Scientist: The target is S-adenosylmethionine decarboxylase proenzyme from Chlamydiota: MEIENINKKNKEILSYDFFGKHLLANYIDCSFEALIDFKKLEEVIKKGCIAAKATVLDYKSQIFQPNNGFSMIVLLSESHASIHTYPEHKSCFIDFFTCGTTCQPQNFNDILQNFLKPKVIKQKIFLRENQIEEEHFQRK

The starting antibody Fv, numbered sequentially along each chain, is: VH: QVQLQQSGPELVRPGVSVKISCKGSGYTFTNYYIHWVKQSHAESLEWIGVIYPGDGDTNYNQKFKDKATMTVDISSSTAYLELARLTSEDSAIYYCARMDIWKDIMDYWGQGTLVTVSS VL: DIVMTQTPKFLLVSAGDKVTITCKASQSVYFDVTWYQQKPGQSPKLLIYYSFVQFAGVPDRFTGSGYGTDFTFTISTVQAEDLAVYFCQQSESSPYTFGGGTKVEIK

Folding the sequences together gives this model.
């Protein structure tokens, strides 16, 4: 007579497991020298993930000509982080997505800000769960 | 559950060598660097160096290059610090500490090994 | 070698007081500063890393801040169990170096 309790417990676990926080940030008017310091930027991004209490599993980075844009993707146990830089605009796009409640995405933000020194940050945090707004696109 | 267990106190005469052990348990030994730190007084900590158990690679503080030798034995999950030609200046507490290869932080420390060099 | 100059060397405070300890690096260490607590008879324990990130299980009263050369460690409301020597340490450049320590005693 405990089948209902087991099913209720399992349902509650699935509800918590299907929850994430997605930080999207635009850093504007950054230090040009920091944006092109690719080796240090790569280190800063990895340490930012660790500061956010995420676990780094792997990463890949690439420098793109002619403007020396830098892209990096980090695979986390908790999901992912990424950066795409535009040194010619002194700007970059940042994603930090983590599942669960243990990660601290503001710490990632703080580590990167100290190095990149943006004058303006535009950011949003999206909560991702079973209920999400849909845009329906129809193609004829 | 992570533990670094160090060997017991050493009381030795000047001029001899001593070898201190640090046994890691509760984690995958080869995934972490082992650091050694000397404490001469309550307010004096000095970094001796770091060893990677995976390949035995080392990086020493130049101050200790001719004094200290770091080694590991992977099969026993044990790191060693050997101190040569001991003098009274070598009397101290010696700590091992582990460091995750990604973080550059010493998160767990051994209990310390007191080395006393006395006539 | 990067010199970490830690001040003050000694603090005698009452329970409930705010404690502030500073470290100055002789050159930039970015955010690579760690703060340790060493209680009498114990090994050092990690409190704060990357200048401001609390290690797991560390009470909220322990905080850090700083970037570059100037770093601050704060105990917002000191408690009797906080009697210890506190150390900063940089890990930007080999050899890693420690501050000279701050002994905190409680009246």
């Amino acid at each position: 007579m405990e089948i209902e309790n087991i099913n209720k417990k399992n349902k509650e676990i699935l509800s918590y497991d299907f929850f994430g926080k997605h930080l999207l940030a635009n850093y504007i008017d950054c230090s040009f020298e920091a944006l092109i310091d690719f080796k240090k930027l790569e280190e800063v991004i990895k340490k930012g993930c660790i500061a956010a209490k995420a676990t780094v599993l792997d990463y890949k980075s690439q420098i793109f000509q002619p403007n020396n844009g830098f892209s990096m993707i980090v695979l986390l146990s908790e999901s992912h982080a990424s950066i795409h830089t535009y040194p010619e605009h002194k700007s970059c796009f940042i994603d930090f997505f983590t599942c669960g409640t243990t990660c601290q995405p503001q710490n990632f933000n703080d580590i990167l800000q100290n190095f990149l020194k943006p004058k303006v940050i535009k950011q949003k945090i999206f909560l991702r769960e079973n209920q999400i707004e849909e845009e329906h696109f129809q193609r004829k | 559950q992570v533990q670094l267990q160090q060997s017991g106190p050493e009381l030795v005469r000047p001029g001899v060598s001593v070898k201190i052990s640090c046994k890691g348990s509760g984690y995958t030994f080869t995934n972490y660097y082992i650091h050694w730190v000397k404490q001469s007084h309550a307010e004096s900590l000095e970094w001796i160096g770091v060893i990677y158990p995976g390949d035995g690679d080392t990086n020493y503080n130049q101050k200790f290059k001719d004094k200290a030798t770091m080694t590991v034995d992977i099969s026993s999950s044990t790191a060693y610090l050997e101190l040569a030609r001991l003098t009274s200046e070598d009397s101290a507490i010696y700590y091992c500490a582990r460091m995750d290869i990604w973080k550059d932080i010493m998160d767990y420390w051994g209990q310390g090994t007191l080395v006393t060099v006395s006539s | 070698d990067i010199v970490m100059t830690q001040t003050p060397k000694f603090l005698l405070v009452s329970a409930g007081d705010k404690v502030t300890i500073t470290c100055k690096a002789s050159q930039s260490v970015y955010f690579d500063v760690t703060w340790y607590q060493q209680k009498p008879g114990q090994s050092p324990k990690l409190l704060i890393y990357y200048s401001f990130v609390q290690f797991a299980g560390v009470p909220d009263r322990f905080t850090g801040s700083g970037y570059g050369t100037d770093f601050t460690f704060t105990i917002s409301t000191v408690q009797a169990e906080d009697l210890a020597v506190y150390f900063c340490q940089q890990s930007e450049s080999s050899p890693y170096t420690f501050g000279g320590g701050t002994k905190v005693e409680i009246k």

Colleague: All structures and outcomes here are computed predictions, untested by experiment.

Scientist: Does VL Y49W/Y50K/F55Y damage binding?

Colleague: It does; predicted binding suffers badly. Originally, VL Tyr49 hydrogen-bonds to target Lys53, which VL Phe55 only grazes, and VL Tyr50 rests against target Lys47, Ile50 and Ala51. The mutant cannot be placed reliably. A new lysine near target Lys47 may be repelled, but the three mutations' effects cannot be separated.

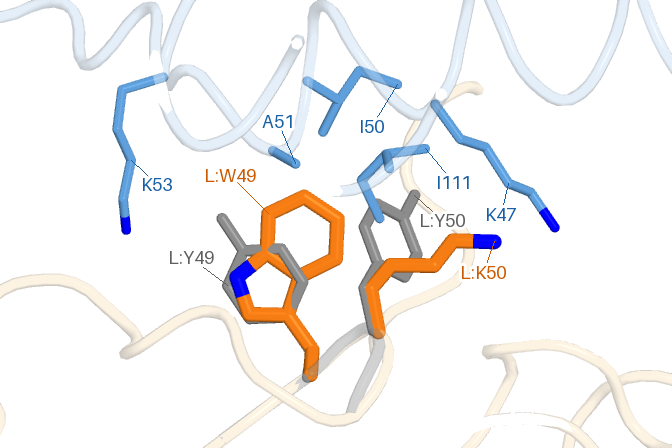
VL Y50K and Y49W overlaid on the earlier pose, with old side chains gray, new ones orange, and target residues, including Lys47, Ile50 and Lys53, blue. Each close-up shows one of several predicted models, with close polar atoms joined by dashes; the text follows the consensus of the predictions, so the two can differ.

Scientist: Does VL Y30E/V53F/Q54D strengthen binding?

Colleague: No, predicted binding gets far weaker, with no dependable pose. In the current lead, VL Tyr30 meets target Lys40, VL Val53 meets target Ala51, and VL Gln54 makes a backbone hydrogen bond with target Lys53. Lost aromatic packing or crowding by phenylalanine could contribute.

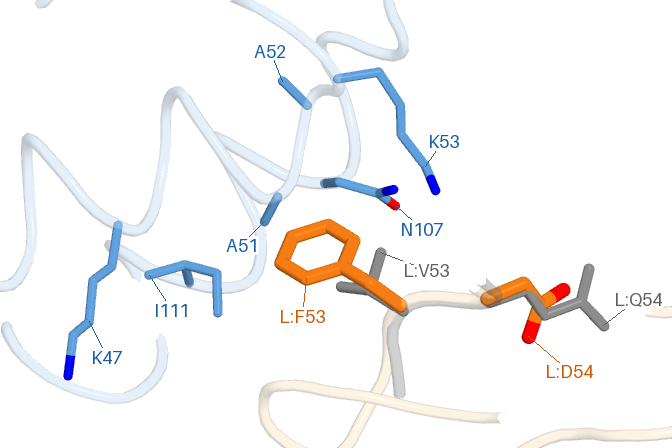
VL V53F and Q54D overlaid on the earlier pose, near target Ala51 and Lys53.

Scientist: With VL D32W, is the binder less sticky?

Colleague: Yes, much less, as modelled. VL Asp32 forms a salt bridge with target Lys47, whereas tryptophan merely lies against it. The pose shifts, separating VL Phe31 from target Val44 and VL Phe52 from target Asp110. Lost charge and added bulk probably both matter.

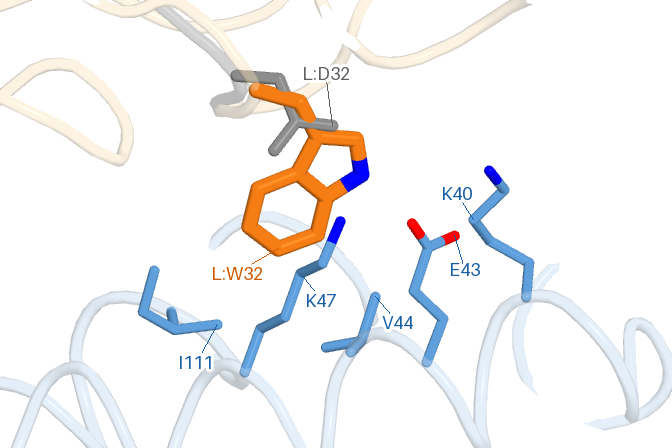
VL D32W with target Glu43, Val44 and Lys47.

Scientist: Does VL Y30L/Y49L/V53I harm binding?

Colleague: It does; computed binding falls sharply, and the pose is uncertain. Leucine cannot reproduce VL Tyr49's side-chain hydrogen bond to target Lys53, and packing against target Lys40 and Ala51 may also suffer.

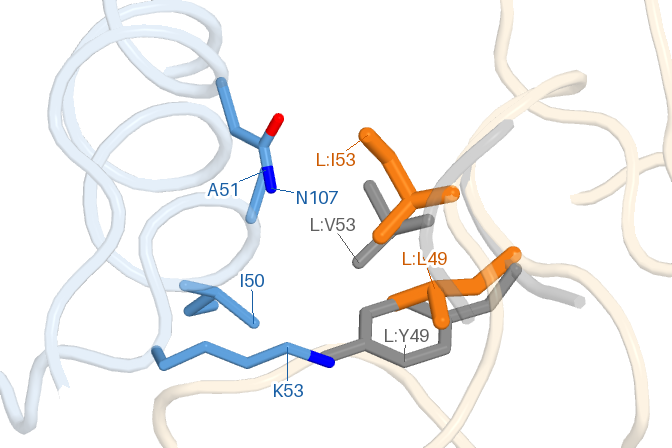
VL V53I and Y49L with target Ile50, Ala51 and Lys53.

Scientist: Does VL Y30F/F52G/V53G tighten binding?

Colleague: No, binding is expected to be far weaker, and no trustworthy pose emerges. VL Phe52 normally covers target Asn107, Asp110 and Ile111, while VL Val53 touches target Ala51. The glycines remove both side chains and may loosen CDR-L2.

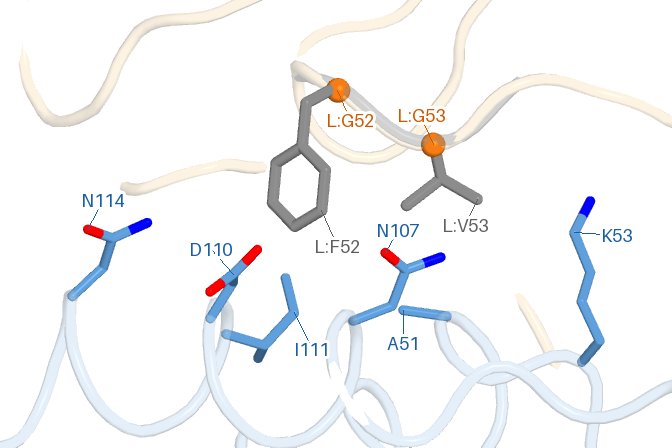
VL F52G and V53G overlaid on the earlier pose, near target Ala51, Asn107, Asp110 and Ile111.

Scientist: Does VL F52K alone make the binder less sticky?

Colleague: Yes, far less in the prediction, with no reliable placement. This single mutation suggests that the helical patch around target Ile111 needs a broad nonpolar partner, and that offering target Asp110 a positive charge is no substitute.

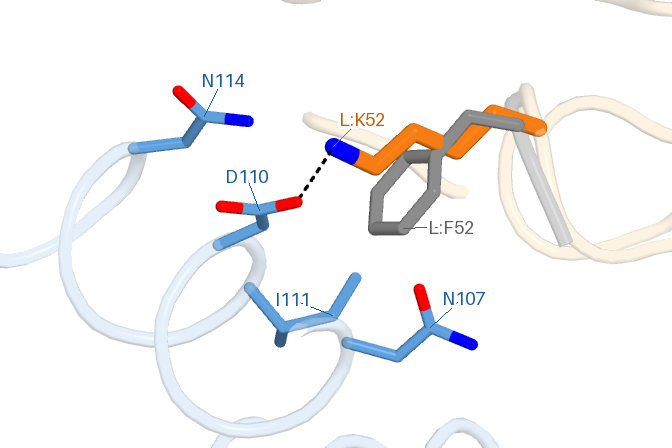
VL F52K with target Asn107, Asp110 and Ile111.

Scientist: Is VL D32Y/V53L damaging?

Colleague: It is; modelled binding suffers greatly, and the new contacts are uncertain. Like tryptophan, tyrosine replaces the acid that pairs with target Lys47 with a bulky ring, though the leucine may contribute too.

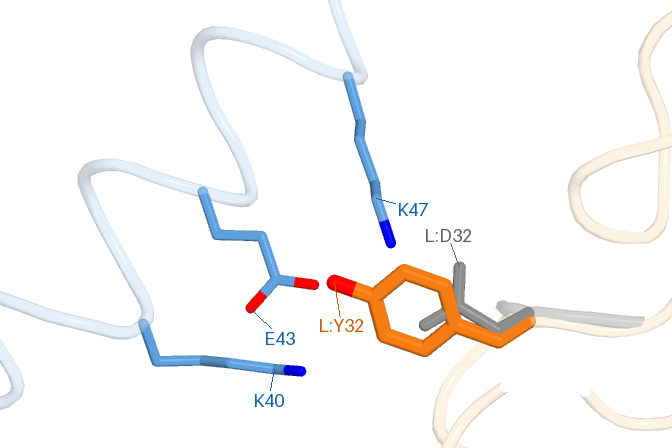
VL D32Y overlaid on the earlier pose, near target Lys40, Glu43 and Lys47.

Scientist: Does VL D32T strengthen binding?

Colleague: No, predicted binding weakens, so the starting design remains the current lead. Threonine loses the salt bridge and hardly reaches target Lys47. It also removes a negative charge near target Glu43, but that relief apparently fails to compensate.

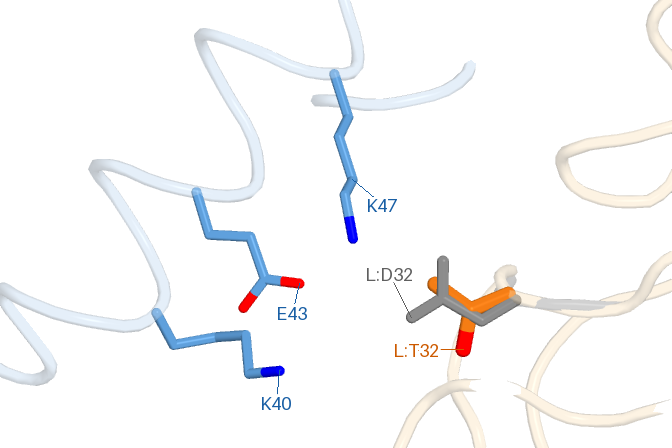
VL D32T with target Lys40, Glu43 and Lys47.

Scientist: With VL D32E/S94K/Y96W, does the binder become less sticky?

Colleague: No, it is predicted to be stickier, and becomes the current lead. VL Glu32 keeps the salt bridge and adds packing against target Lys47, plausibly through its longer side chain. VL positions 94 and 96, in CDR-L3, make no steady target contact before or after, but could still share the credit.

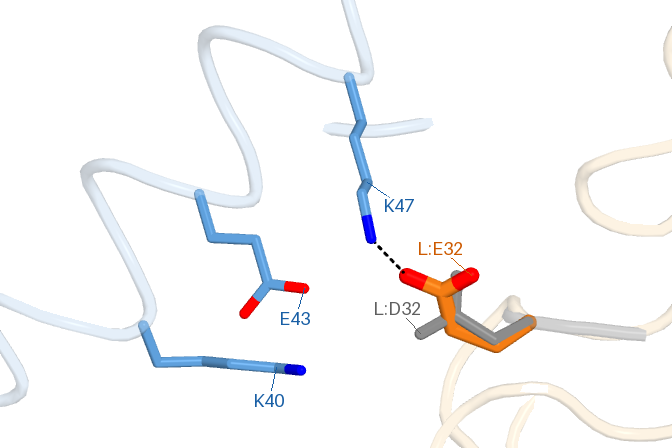
VL D32E with target Lys40, Glu43 and Lys47.

Scientist: Does VL E32V hurt binding?

Colleague: It does; computed binding drops, so glutamate stays. Valine forms no salt bridge and only brushes target Lys47. Every uncharged replacement tried here belongs to a losing mutant, which suggests the acid matters.

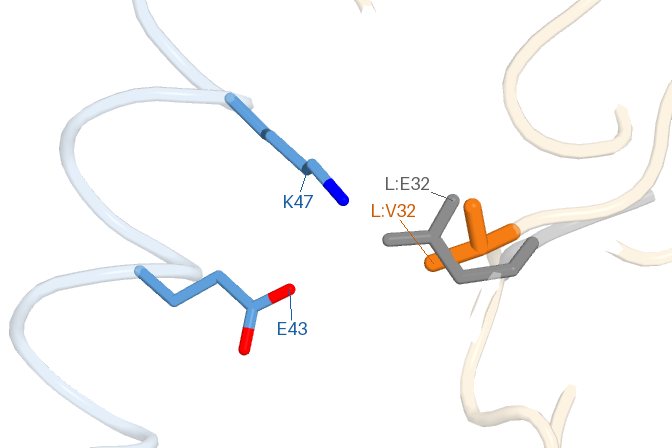
VL E32V with target Glu43 and Lys47.

Scientist: Does VH D100E/I101K strengthen binding?

Colleague: Yes, predicted binding strengthens, and both mutations join the current lead. Neither CDR-H3 position touches the target consistently, before or after, so the contacts don't explain the gain.

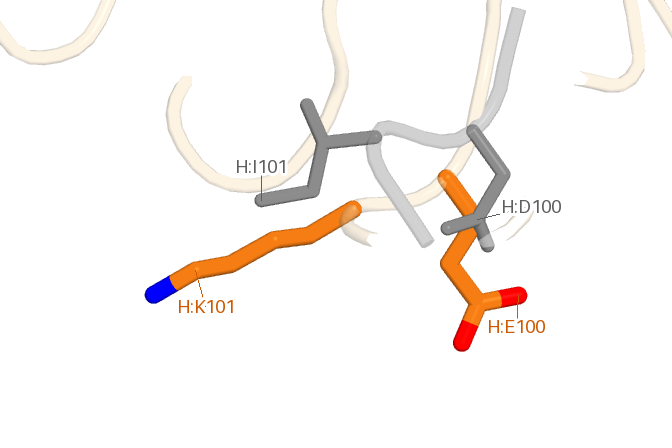
VH D100E and I101K, with no target residue close enough to draw.

Scientist: Is the binder less sticky with VL A56P?

Colleague: No, it is modelled as about equally sticky, so alanine stays. Both residues only skim target Lys53 from CDR-L2. VL Tyr67, in the framework, gains a hydrogen bond to the backbone of target Asn114, without evident benefit.

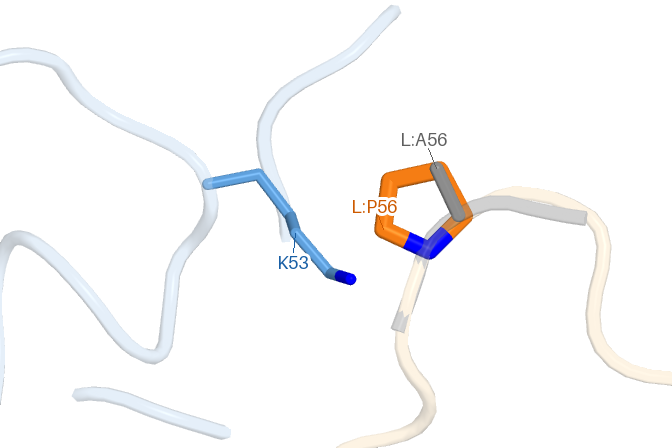
VL A56P with target Lys53.

Scientist: Does VH K103S damage binding?

Colleague: It doesn't; predicted binding improves, giving a new current lead. Serine keeps lysine's contact with target Ile50. Neighboring VH Trp102 gains packing against target Lys46, and the hydrogen bond from VL Tyr67 to target Asn114 appears again. A small, neutral residue may let CDR-H3 settle better against this lysine-rich surface.

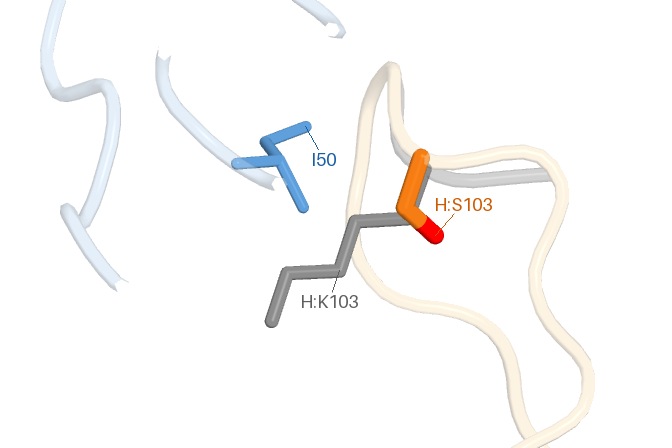
VH K103S with target Ile50.

Scientist: Does VL Y50L improve binding?

Colleague: No, computed binding gets weaker, so tyrosine stays. Leucine still meets target Lys47, Ile50 and Ala51, but misses target Ile111, which tyrosine reaches in the current lead. VL Glu32 also loses its packing against target Lys47, and VL Tyr49 its hydrogen bond to target Lys53. The ring seems to support neighboring contacts.

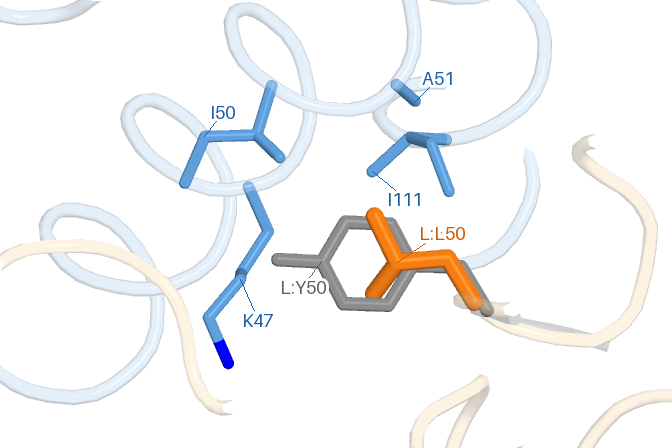
VL Y50L with target Lys47, Ile50, Ala51 and Ile111.

Scientist: Which design is best overall?

Colleague: The one combining VH D100E/I101K/K103S with VL D32E/S94K/Y96W, predicted to bind far better than the start: VH: QVQLQQSGPELVRPGVSVKISCKGSGYTFTNYYIHWVKQSHAESLEWIGVIYPGDGDTNYNQKFKDKATMTVDISSSTAYLELARLTSEDSAIYYCARMEKWSDIMDYWGQGTLVTVSS VL: DIVMTQTPKFLLVSAGDKVTITCKASQSVYFEVTWYQQKPGQSPKLLIYYSFVQFAGVPDRFTGSGYGTDFTFTISTVQAEDLAVYFCQQSESKPWTFGGGTKVEIK

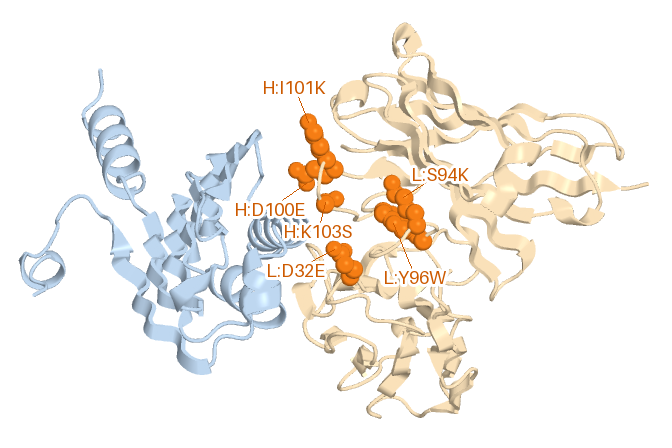
The final complex, with the target pale blue, the binder pale orange and side chains that differ from the start as orange spheres.

Scientist: What does this target want from a binder?

Colleague: The predictions favor acids paired with its lysines, surrounded by aromatic packing on its helices. VL Glu32 and VH Asp104 form salt bridges with target Lys47, and VL Glu92 with target Lys40, despite nearby target Glu43.

Single mutations support rings at VL Tyr50 and Phe52, which together span target Lys47, Ile50, Ala51 and the Ile111 patch. VL Tyr30, Phe31, Val53 and Tyr67 and VH Trp102 extend the packing, while VL Tyr49 and Gln54 hydrogen-bond with target Lys53, though none of these is mutated alone. At VH position 103, serine is favored over lysine.

The predictions argue against uncharged residues at VL position 32, especially bulky ones, and against stripping the rings from VL positions 50 and 52.